Mutating an antibody Fv against a Paracoccaceae DUF3225 domain-containing protein

Target sequence: MDGFDADAVAAEIGAAFEAYERALGANDIEALAGFFWDDPRSTRLGPEGGFYGHAQITAFRRARDVSDTARELFETRIVALTPDLGTATTEYRRLASGRRGAQSQVWMRRPEGWRIVSAHVSLQP

Starting Fv: VH: EVKLDETGGGLVQPGRPMKLSCVASGFDFDFLNLNWVRQSPEKGLEWVAQIKTEFESSETYYSDSVKGRFTISRDDSKSSVYLQMNNLRAEDMGIYYCTSSYGNGTYWGQGTLVTVSA VL: DVVMTQTPLSLPVSLGDQASISCRSSQSLQVYPGIYALHWYLQKPGQSPKLLIYKGSNRLSGVPDRFSGSGSGTDFTLKISRVEAEDLGVYFCSQDYKFPYTFGGGTKLEIK

Predicted complex (target, then binder):
């Protein structure tokens, strides 16, 4: 946190996070896959298991049933750790079923824009 | 090619049970929520039940009109979803469709006819 | 429950006409600004319903561009700019905003 404008970086990550959430609500598969870092080291873990690398994450987005993925967010927190790295965390409630969960994302500034390098999603019983 | 194929419909007397089956092919079945939707001339299209993936503990949801009488279940090893219908009533008559979402599509089987008559 | 009200119940047209079908929900279906849990289906005689428009205004791949969905909140419209014979059948709107999922009563598009 060495003398950078953390509020400005958090605002950038926040904008990327909101664009991701909009793509999720629309089930825009190309946009959703594009928010993830295009690298074999990318990860998305969740109730469905682990997806390792951009190819597996993309295949998951194409296969996913989204009939109960629309959600209300709360307790959203964006933390800038360096000029190029931060976290976005939120709790959520699915609109149709009412089921609650949480999400953590690690965002990194890349030449192509902000990208999710690692994500973990939980869903309560 | 994705496909849903319902079977098990037919004629049943009021108060009796019937079990419907639906086999899915061309899907990544483990990632699907499965639904039953029925259609009748009197009531149009009515959602009946949903079962979630095993990753979500196969949680089930029912319309109020069928709660306590119908049970939805799944067998992922057979890519199949079932609807056990107990104490059938005249108002349960109709075509029963198995449905699921895959990508941005929502897919329906051809339907199986349930006739409830004395 | 979310009540879905479709009008008209029957819509007689000549081929080449524009057609417009209305669907009203008893509560807002907004998931995000500009994104609605409202979908449009066509059921042709002897067939199961087929999805045309998802999330308010998005055409499913392979659906002709003469179909368009619009609206917001509680009021939604499906338009067909130039009706063709293959477009005849019964149109349904649906919501998956919350359980139980509900459908409109249908609009039969038929030749005058």
């Amino acid at each position: 946190m060495d003398g950078f404008d953390a509020d400005a970086v958090a605002a950038e990550i926040g904008a990327a996070f909101e664009a991701y959430e909009r793509a999720l609500g629309a089930n825009d598969i190309e946009a959703l896959a594009g928010f993830f870092w295009d690298d074999p080291r990318s990860t998305r873990l969740g109730p469905e298991g682990g997806f390792y690398g951009h190819a597996q994450i993309t295949a998951f987005r194409r296969a996913r049933d989204v009939s109960d993925t629309a959600r209300e967010l709360f307790e959203t927190r964006i933390v800038a750790l360096t000029p190029d790295l931060g976290t976005a965390t939120t709790e959520y409630r699915r609109l149709a079923s009412g089921r609650r969960g949480a999400q953590s994302q690690v965002w990194m500034r890349r030449p192509e824009g902000w990208r999710i390098v690692s994500a973990h999603v939980s869903l309560q019983p | 090619e994705v496909k849903l194929d319902e079977t098990g419909g037919g004629l049943v007397q009021p108060g009796r049970p019937m079990k419907l089956s639906c086999v899915a092919s061309g899907f990544d079945f483990d990632f699907l929520n499965l639904n039953w939707v029925r259609q009748s001339p009197e009531k149009g299209l009515e959602w009946v039940a949903q079962i979630k993936t095993e990753f979500e503990s196969s949680e089930t949801y029912y319309s109020d009109s069928v709660k306590g009488r119908f049970t939805i279940s799944r067998d992922d090893s057979k890519s199949s979803v079932y609807l056990q219908m107990n104490n059938l009533r005249a108002e349960d008559m109709g075509i029963y469709y198995c449905t699921s979402s895959y990508g941005n599509g929502t897919y329906w089987g051809q339907g199986t006819l349930v006739t409830v008559s004395a | 429950d979310v009540v879905m009200t479709q009008t008209p119940l029957s819509l007689p047209v000549s081929l080449g006409d524009q057609a417009s079908i209305s669907c009203r929900s008893s509560q807002s279906l907004q998931v995000y600004p500009g994104i609605y849990a409202l979908h449009w289906y066509l059921q042709k005689p002897g067939q199961s319903p087929k999805l045309l428009i998802y999330k308010g205004s998005n055409r499913l791949s392979g659906v002709p561009d003469r179909f368009s969905g619009s609206g917001s909140g509680t009021d939604f419209t499906l338009k067909i700019s130039r009706v063709e014979a293959e477009d005849l059948g019964v149109y349904f709107c649906s919501q998956d905003y919350k359980f139980p999922y509900t459908f409109g009563g249908g609009t039969k598009l038929e030749i005058k």

The site on this DUF3225 protein centred on the loop carrying Asp65, Ser67 and Asp68. Around it lay helical residues such as Arg22, Ala26 and Ala63, a loop at Pro47 and Glu48, and the stretch from Arg94 to Arg99.

Binder residues carry H: or L: for the heavy or light chain, and unprefixed residues belong to the target. Numbering runs sequentially along each chain. All structures and outcomes were computed, not measured in experiments. Each round was compared with the reference, meaning the best design up to that point.

1. L:p.Lys98Leu replaced a CDR-L3 lysine that only grazed Leu95 and Ala96. The ranking was essentially unchanged, and the starting design remained the reference. Leucine made the same marginal contact, while H:Glu56 lost a backbone hydrogen bond to Arg99. The position probably lay too far out for a hydrophobic side chain to help.

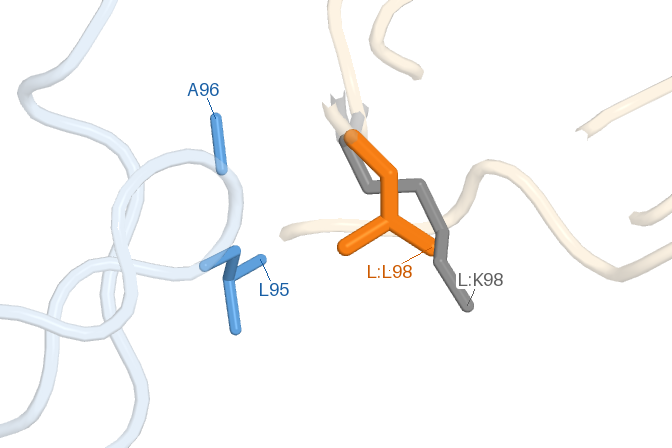
L:p.Lys98Leu beside Leu95 and Ala96, with the old side chain gray, the new one orange and target residues blue. Dashes in these pictures mark polar contacts in a single prediction; only those that persist from model to model count as bonds in the text.

2. H:p.Asn33Thr changed a CDR-H1 asparagine that lay against Asp65, made a backbone hydrogen bond to it and also hydrogen-bonded to Ser67. The variant ranked far lower and was dropped. It could not be placed reliably on the target, so any explanation is tentative, but the shorter, branched threonine may have lacked the reach of the amide.

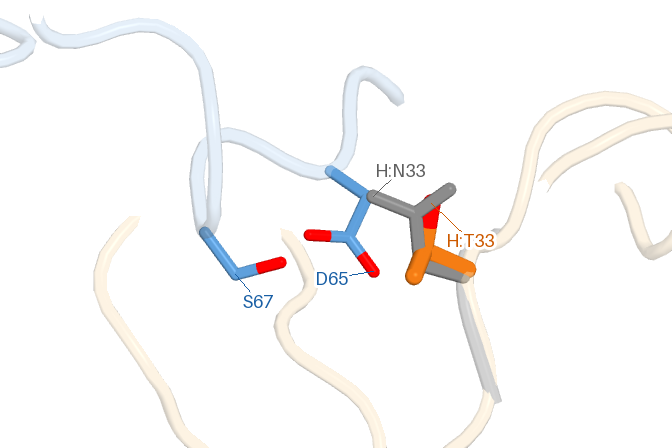
H:p.Asn33Thr laid onto the earlier design's pose, with Asp65 and Ser67.

3. H:p.Phe55Leu altered the CDR-H2 ring resting on Pro47 and Glu48. This was predicted to impair binding and was not kept. Leucine still met those residues, but hydrogen bonds were lost from H:Asn33 to Ser67, H:Glu56 to Arg99 and H:Gly103 to Asn27. A flat ring against proline may have helped seat the whole heavy chain.

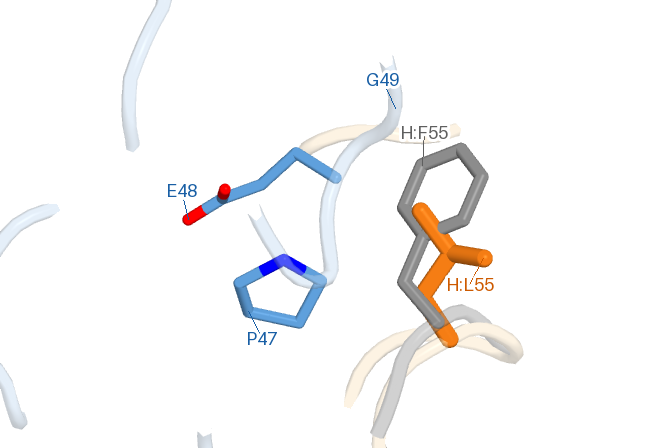
H:p.Phe55Leu with Pro47, Glu48 and Gly49.

4. L:p.Tyr101Phe removed a CDR-L3 hydroxyl that hydrogen-bonded to the backbone of Ser67. The modelled interface improved, and this became the reference. Phenylalanine only brushed Ser67 and Ala96, so no new contact explained the gain. Possibly the old bond had not repaid the cost of stripping water from the hydroxyl.

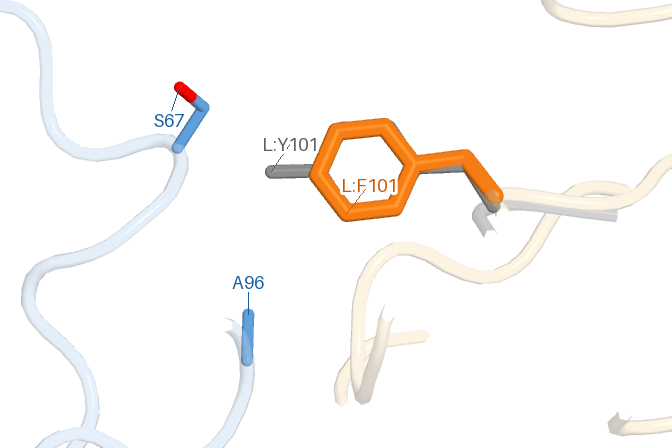
L:p.Tyr101Phe near Ser67 and Ala96.

5. H:p.Asp28Ile exchanged a CDR-H1 aspartate that leaned on Ala63. Predicted affinity stayed about level, and the reference stood. Isoleucine found no consistent partner on the target, which suggests that the aspartate's contact had contributed little.

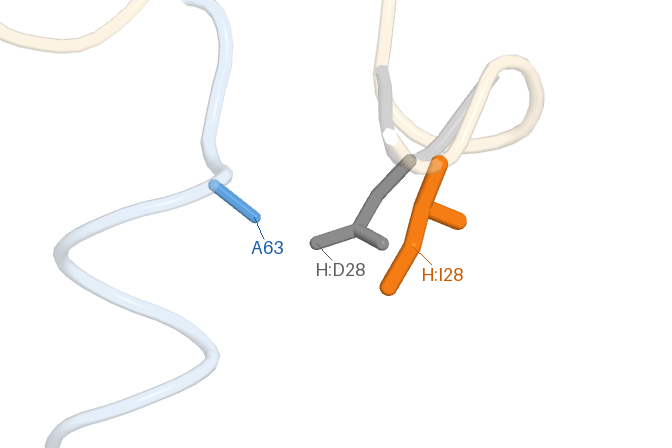
H:p.Asp28Ile with Ala63.

6. L:p.Ile35Ser shortened a CDR-L1 side chain that covered Arg22, Gly25 and Ala26 on a target helix. The design ranked much lower and was discarded. No dependable binding arrangement emerged. Glycine and alanine leave a shallow, nonpolar patch on a helix, which a small polar serine would probably cover poorly.

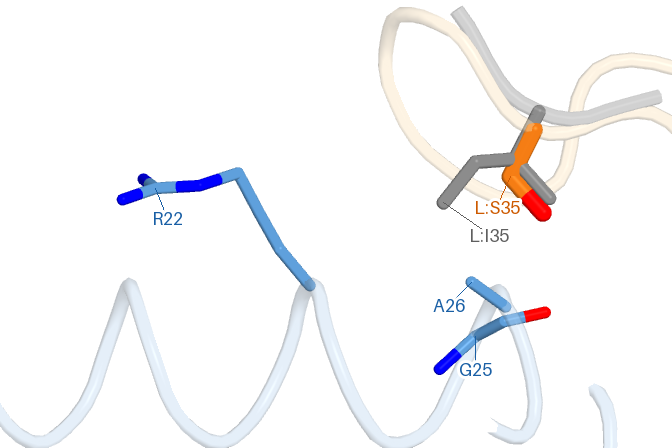
L:p.Ile35Ser with Arg22, Gly25 and Ala26.

7. L:p.Ile35Arg put a long, charged residue in place of the same helix-covering isoleucine. The ranking fell steeply, so isoleucine stayed. Again the complex could not be modelled with confidence. Repulsion from Arg22 may have contributed, but the loss of a compact hydrophobic contact would account for both serine and arginine.

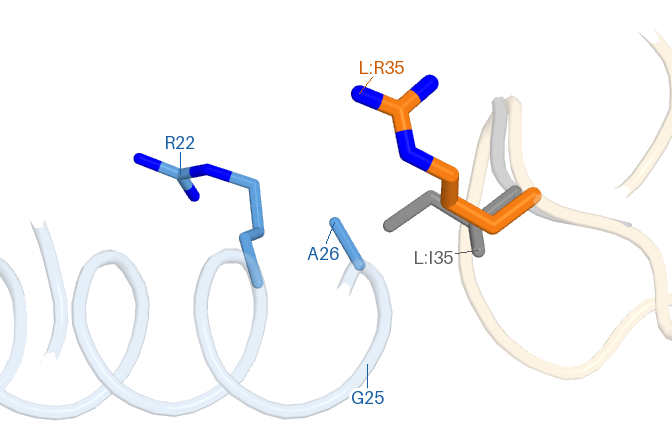
L:p.Ile35Arg with Arg22, Gly25 and Ala26.

8. H:p.Asn33Ser trimmed the asparagine that engaged Asp65 and Ser67. Predicted affinity was far lower, and the mutation was rejected. Serine still touched Asp65 but lacked the hydrogen bonds to this loop, and H:Asp28 came away from Ala63. Together with threonine, this suggested that a short hydroxyl side chain could not stand in for the amide.

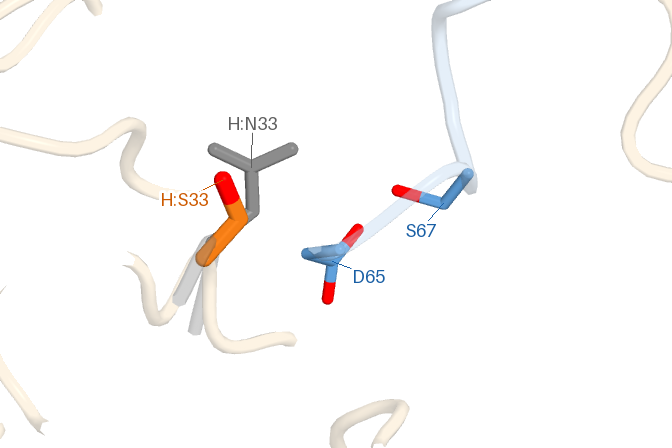
H:p.Asn33Ser beside Asp65 and Ser67.

9. H:p.Phe55Ile swapped the ring on Pro47 and Glu48 for a beta-branched side chain. The modelled interface deteriorated sharply, and phenylalanine was retained. Isoleucine kept the local contacts and H:Gly103 gained a backbone hydrogen bond with Arg64, but H:Asn33 lost its bond to Ser67 and H:Asp28 left Ala63. As with leucine, hydrophobicity without the ring's shape seemed insufficient.

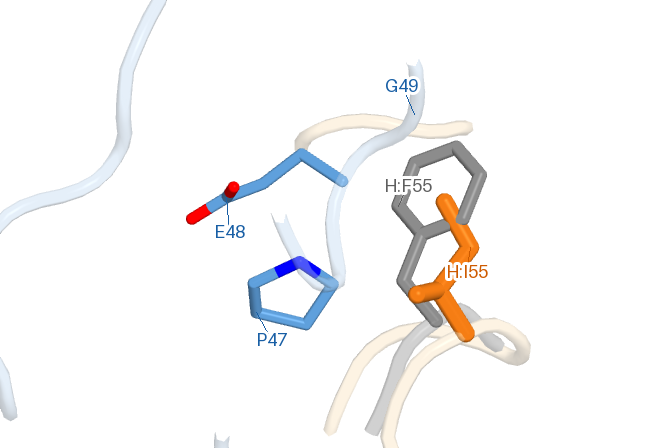
H:p.Phe55Ile with Pro47, Glu48 and Gly49.

10. H:p.Glu56Tyr replaced a CDR-H2 glutamate that formed salt bridges with Arg94 and Arg99, touched Leu123 and sat near the like-charged Glu48. It was predicted to impair binding severely and was set aside. Tyrosine contacted Pro47 and Leu123 and hydrogen-bonded to Glu48 and Arg94, while H:Phe31 lost contact with Glu48 and H:Asn33 its bond to Serine 67. The new neutral contacts apparently could not make up for the charge pairing.

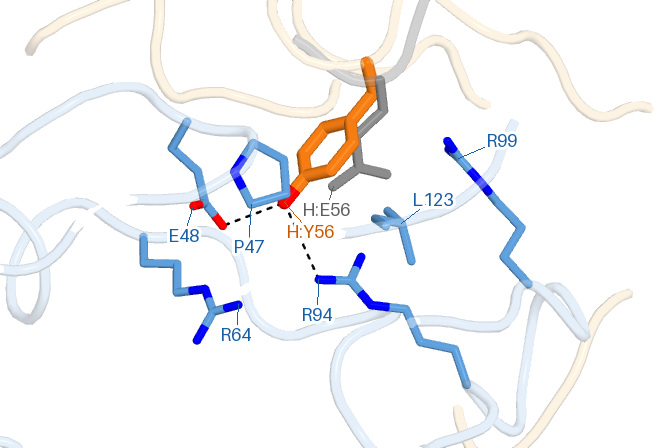
H:p.Glu56Tyr among Pro47, Glu48, Arg64, Arg94, Arg99 and Leu123.

11. L:p.Tyr97Arg changed a CDR-L3 residue that rested on Leu95 and shared a backbone-to-backbone hydrogen bond with Ala96. The variant ranked higher and became the reference, carrying L:Phe101 along. Arginine preserved the same interactions, so the contacts left the gain unexplained. Its aliphatic stem could presumably do the ring's job against Leu95, with the charged tip comfortable in water.

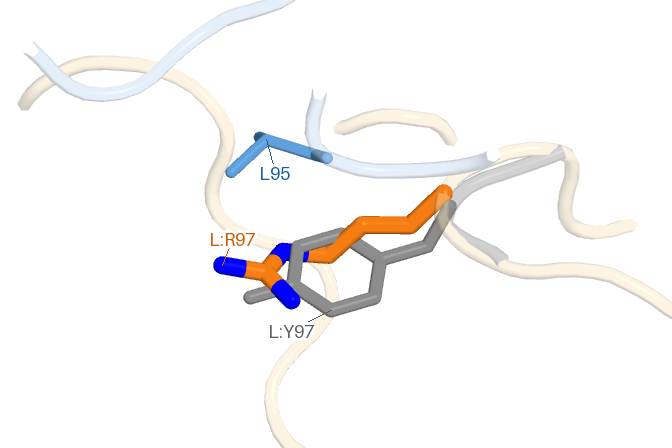
L:p.Tyr97Arg beside Leu95.

12. H:p.Ser101Thr added a methyl group to a CDR-H3 serine in faint contact with Asp65 and Ser67. The ranking hardly moved, and serine stayed. Threonine skimmed those residues and Val66, and hydrogen bonds appeared from H:Asn33 to Asp65 and H:Glu56 to Arg99. There seemed to be room for the methyl, but the extra bonds brought no clear advantage.

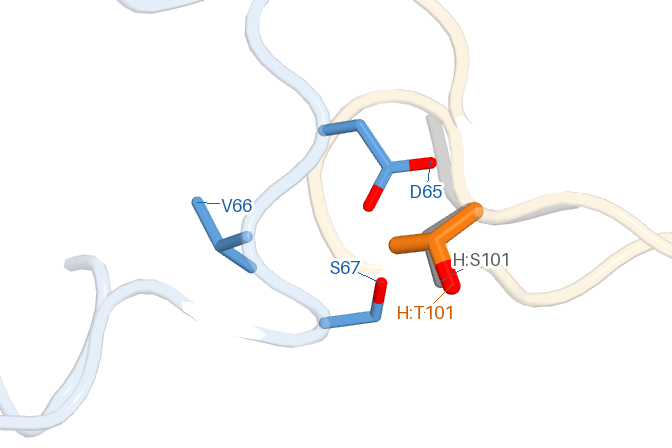
H:p.Ser101Thr with Asp65, Val66 and Ser67.

13. H:p.Phe31Tyr added a hydroxyl to the CDR-H1 residue nestled against Glu48, Phe51, Phe60 and Ala63, whose backbone bonded to that of Asp65. Predicted affinity was much the same, leaving the reference in place. Tyrosine reproduced all these contacts, so the shared ring was probably what mattered.

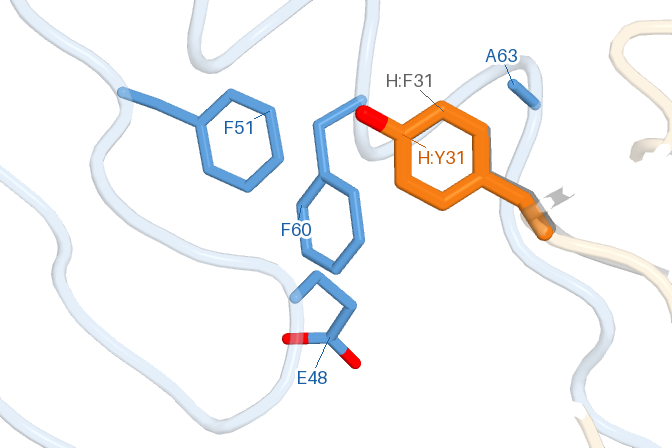
H:p.Phe31Tyr among Glu48, Phe51, Phe60 and Ala63.

14. H:p.Asn104Leu removed a CDR-H3 amide that lay against Asn27 and hydrogen-bonded to its side chain and backbone. The modelled interface deteriorated greatly, and the mutation was dropped. Leucine touched Asn27 and Ile29, and H:Glu56 gained a backbone bond to Arg99. Although similar in size to asparagine, leucine cannot form side-chain hydrogen bonds, which was the likely cause.

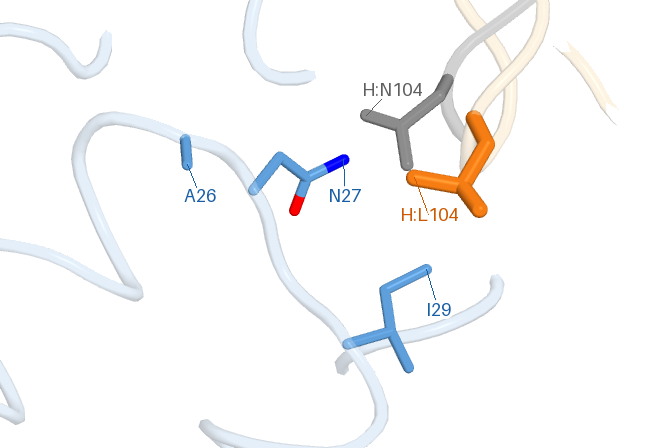
H:p.Asn104Leu with Ala26, Asn27 and Ile29.

15. H:p.Gly103Thr gave a side chain to the neighbouring glycine, which made a backbone hydrogen bond to Asn27. The design ranked lower, so glycine remained. Threonine bonded to the backbone of Arg62 instead. Its branching may have disfavoured the loop shape needed to reach Asn27.

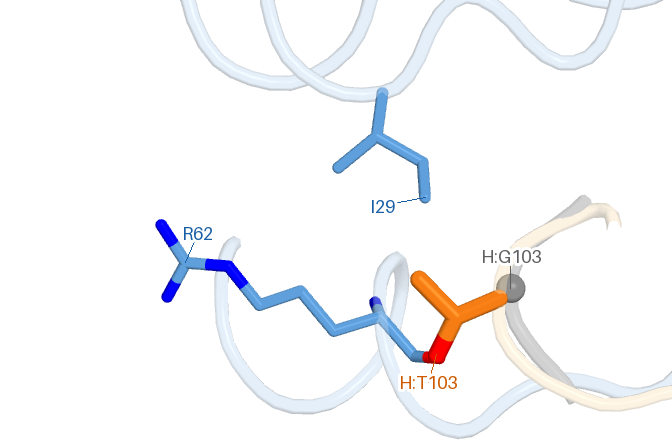
H:p.Gly103Thr near Ile29 and Arg62.

16. L:p.Phe99Tyr extended a CDR-L3 ring that sat on Ala96 and Ser97. Predicted affinity was lower, and the reference was unchanged. Tyrosine kept that packing, but the backbone bonds of L:Arg97 with Ala96 and H:Phe31 with Asp65 disappeared, and H:Glu56 lay near Asp68 rather than Glu48. Accommodating the hydroxyl may have shifted the binder on the site.

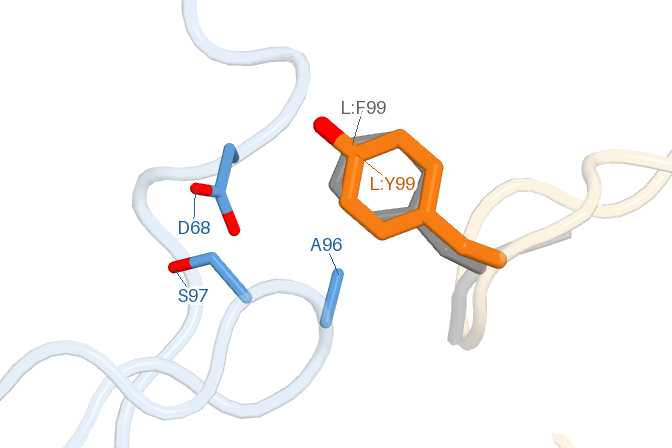
L:p.Phe99Tyr with Asp68, Ala96 and Ser97.

17. H:p.Lys52Ser shortened a CDR-H2 lysine that touched Asp68 and formed a salt bridge with it, close to the positive Arg94. It was predicted to improve binding and became the reference. Serine made only glancing contact with Arg99. H:Glu56 and H:Glu59 lost their salt bridges to Arg99, while backbone hydrogen bonds formed from H:Glu56 to Arg99 and H:Ser101 to Asp65. Relief of crowding or of repulsion from Arg94 may have outweighed the lost charge pairs.

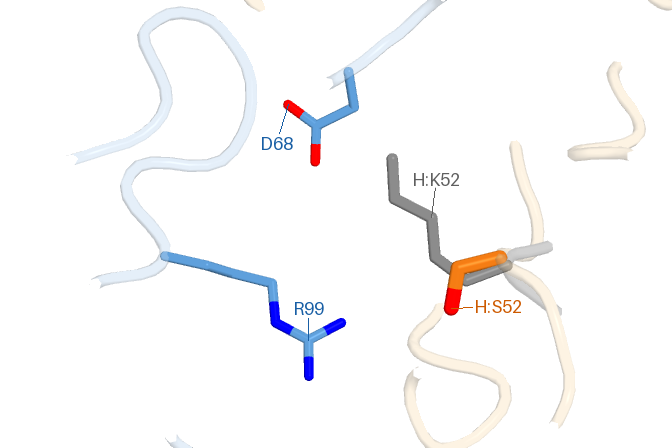
H:p.Lys52Ser with Asp68 and Arg99.

The best design was H:p.Lys52Ser + L:p.Tyr97Arg + L:p.Tyr101Phe. It ranked far higher than the starting Fv, and its interface was modelled with confidence.

Final Fv: VH: EVKLDETGGGLVQPGRPMKLSCVASGFDFDFLNLNWVRQSPEKGLEWVAQISTEFESSETYYSDSVKGRFTISRDDSKSSVYLQMNNLRAEDMGIYYCTSSYGNGTYWGQGTLVTVSA VL: DVVMTQTPLSLPVSLGDQASISCRSSQSLQVYPGIYALHWYLQKPGQSPKLLIYKGSNRLSGVPDRFSGSGSGTDFTLKISRVEAEDLGVYFCSQDRKFPFTFGGGTKLEIK

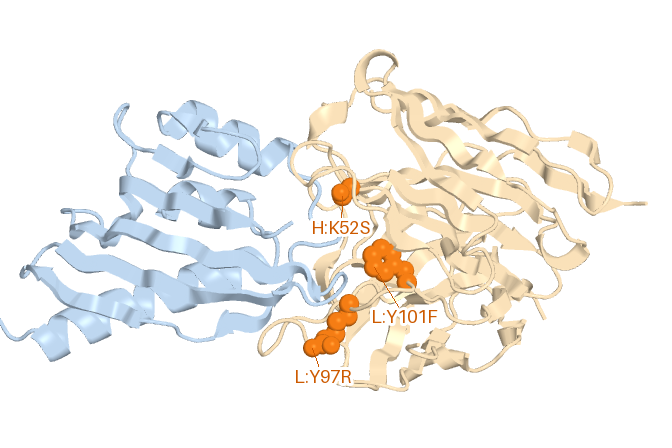
The final complex, with the target pale blue, the binder pale orange and the side chains that differ from the start as orange spheres.

Overall, the predictions favoured asparagine at H:33 for Asp65 and Ser67, asparagine at H:104 for Asn27, and glycine at H:103. They preferred glutamate at H:56 facing Arg94, phenylalanine at H:55 against Pro47, isoleucine at L:35 over Gly25 and Ala26, and phenylalanine at L:99 on Ala96 and Ser97. Either phenylalanine or tyrosine suited H:31, while the mutations tried at H:28, H:101 and L:98 made little difference.

The predicted gains came from a small serine at H:52, arginine at L:97 and a ring without a hydroxyl at L:101, so a visible salt bridge or hydrogen bond was not always worth keeping. The models argued against shortening the H:33 amide, making H:104 hydrophobic, trading the H:56 charge for a ring or the H:55 ring for an aliphatic chain, putting polar or charged groups at L:35, and adding bulk at H:103 or L:99.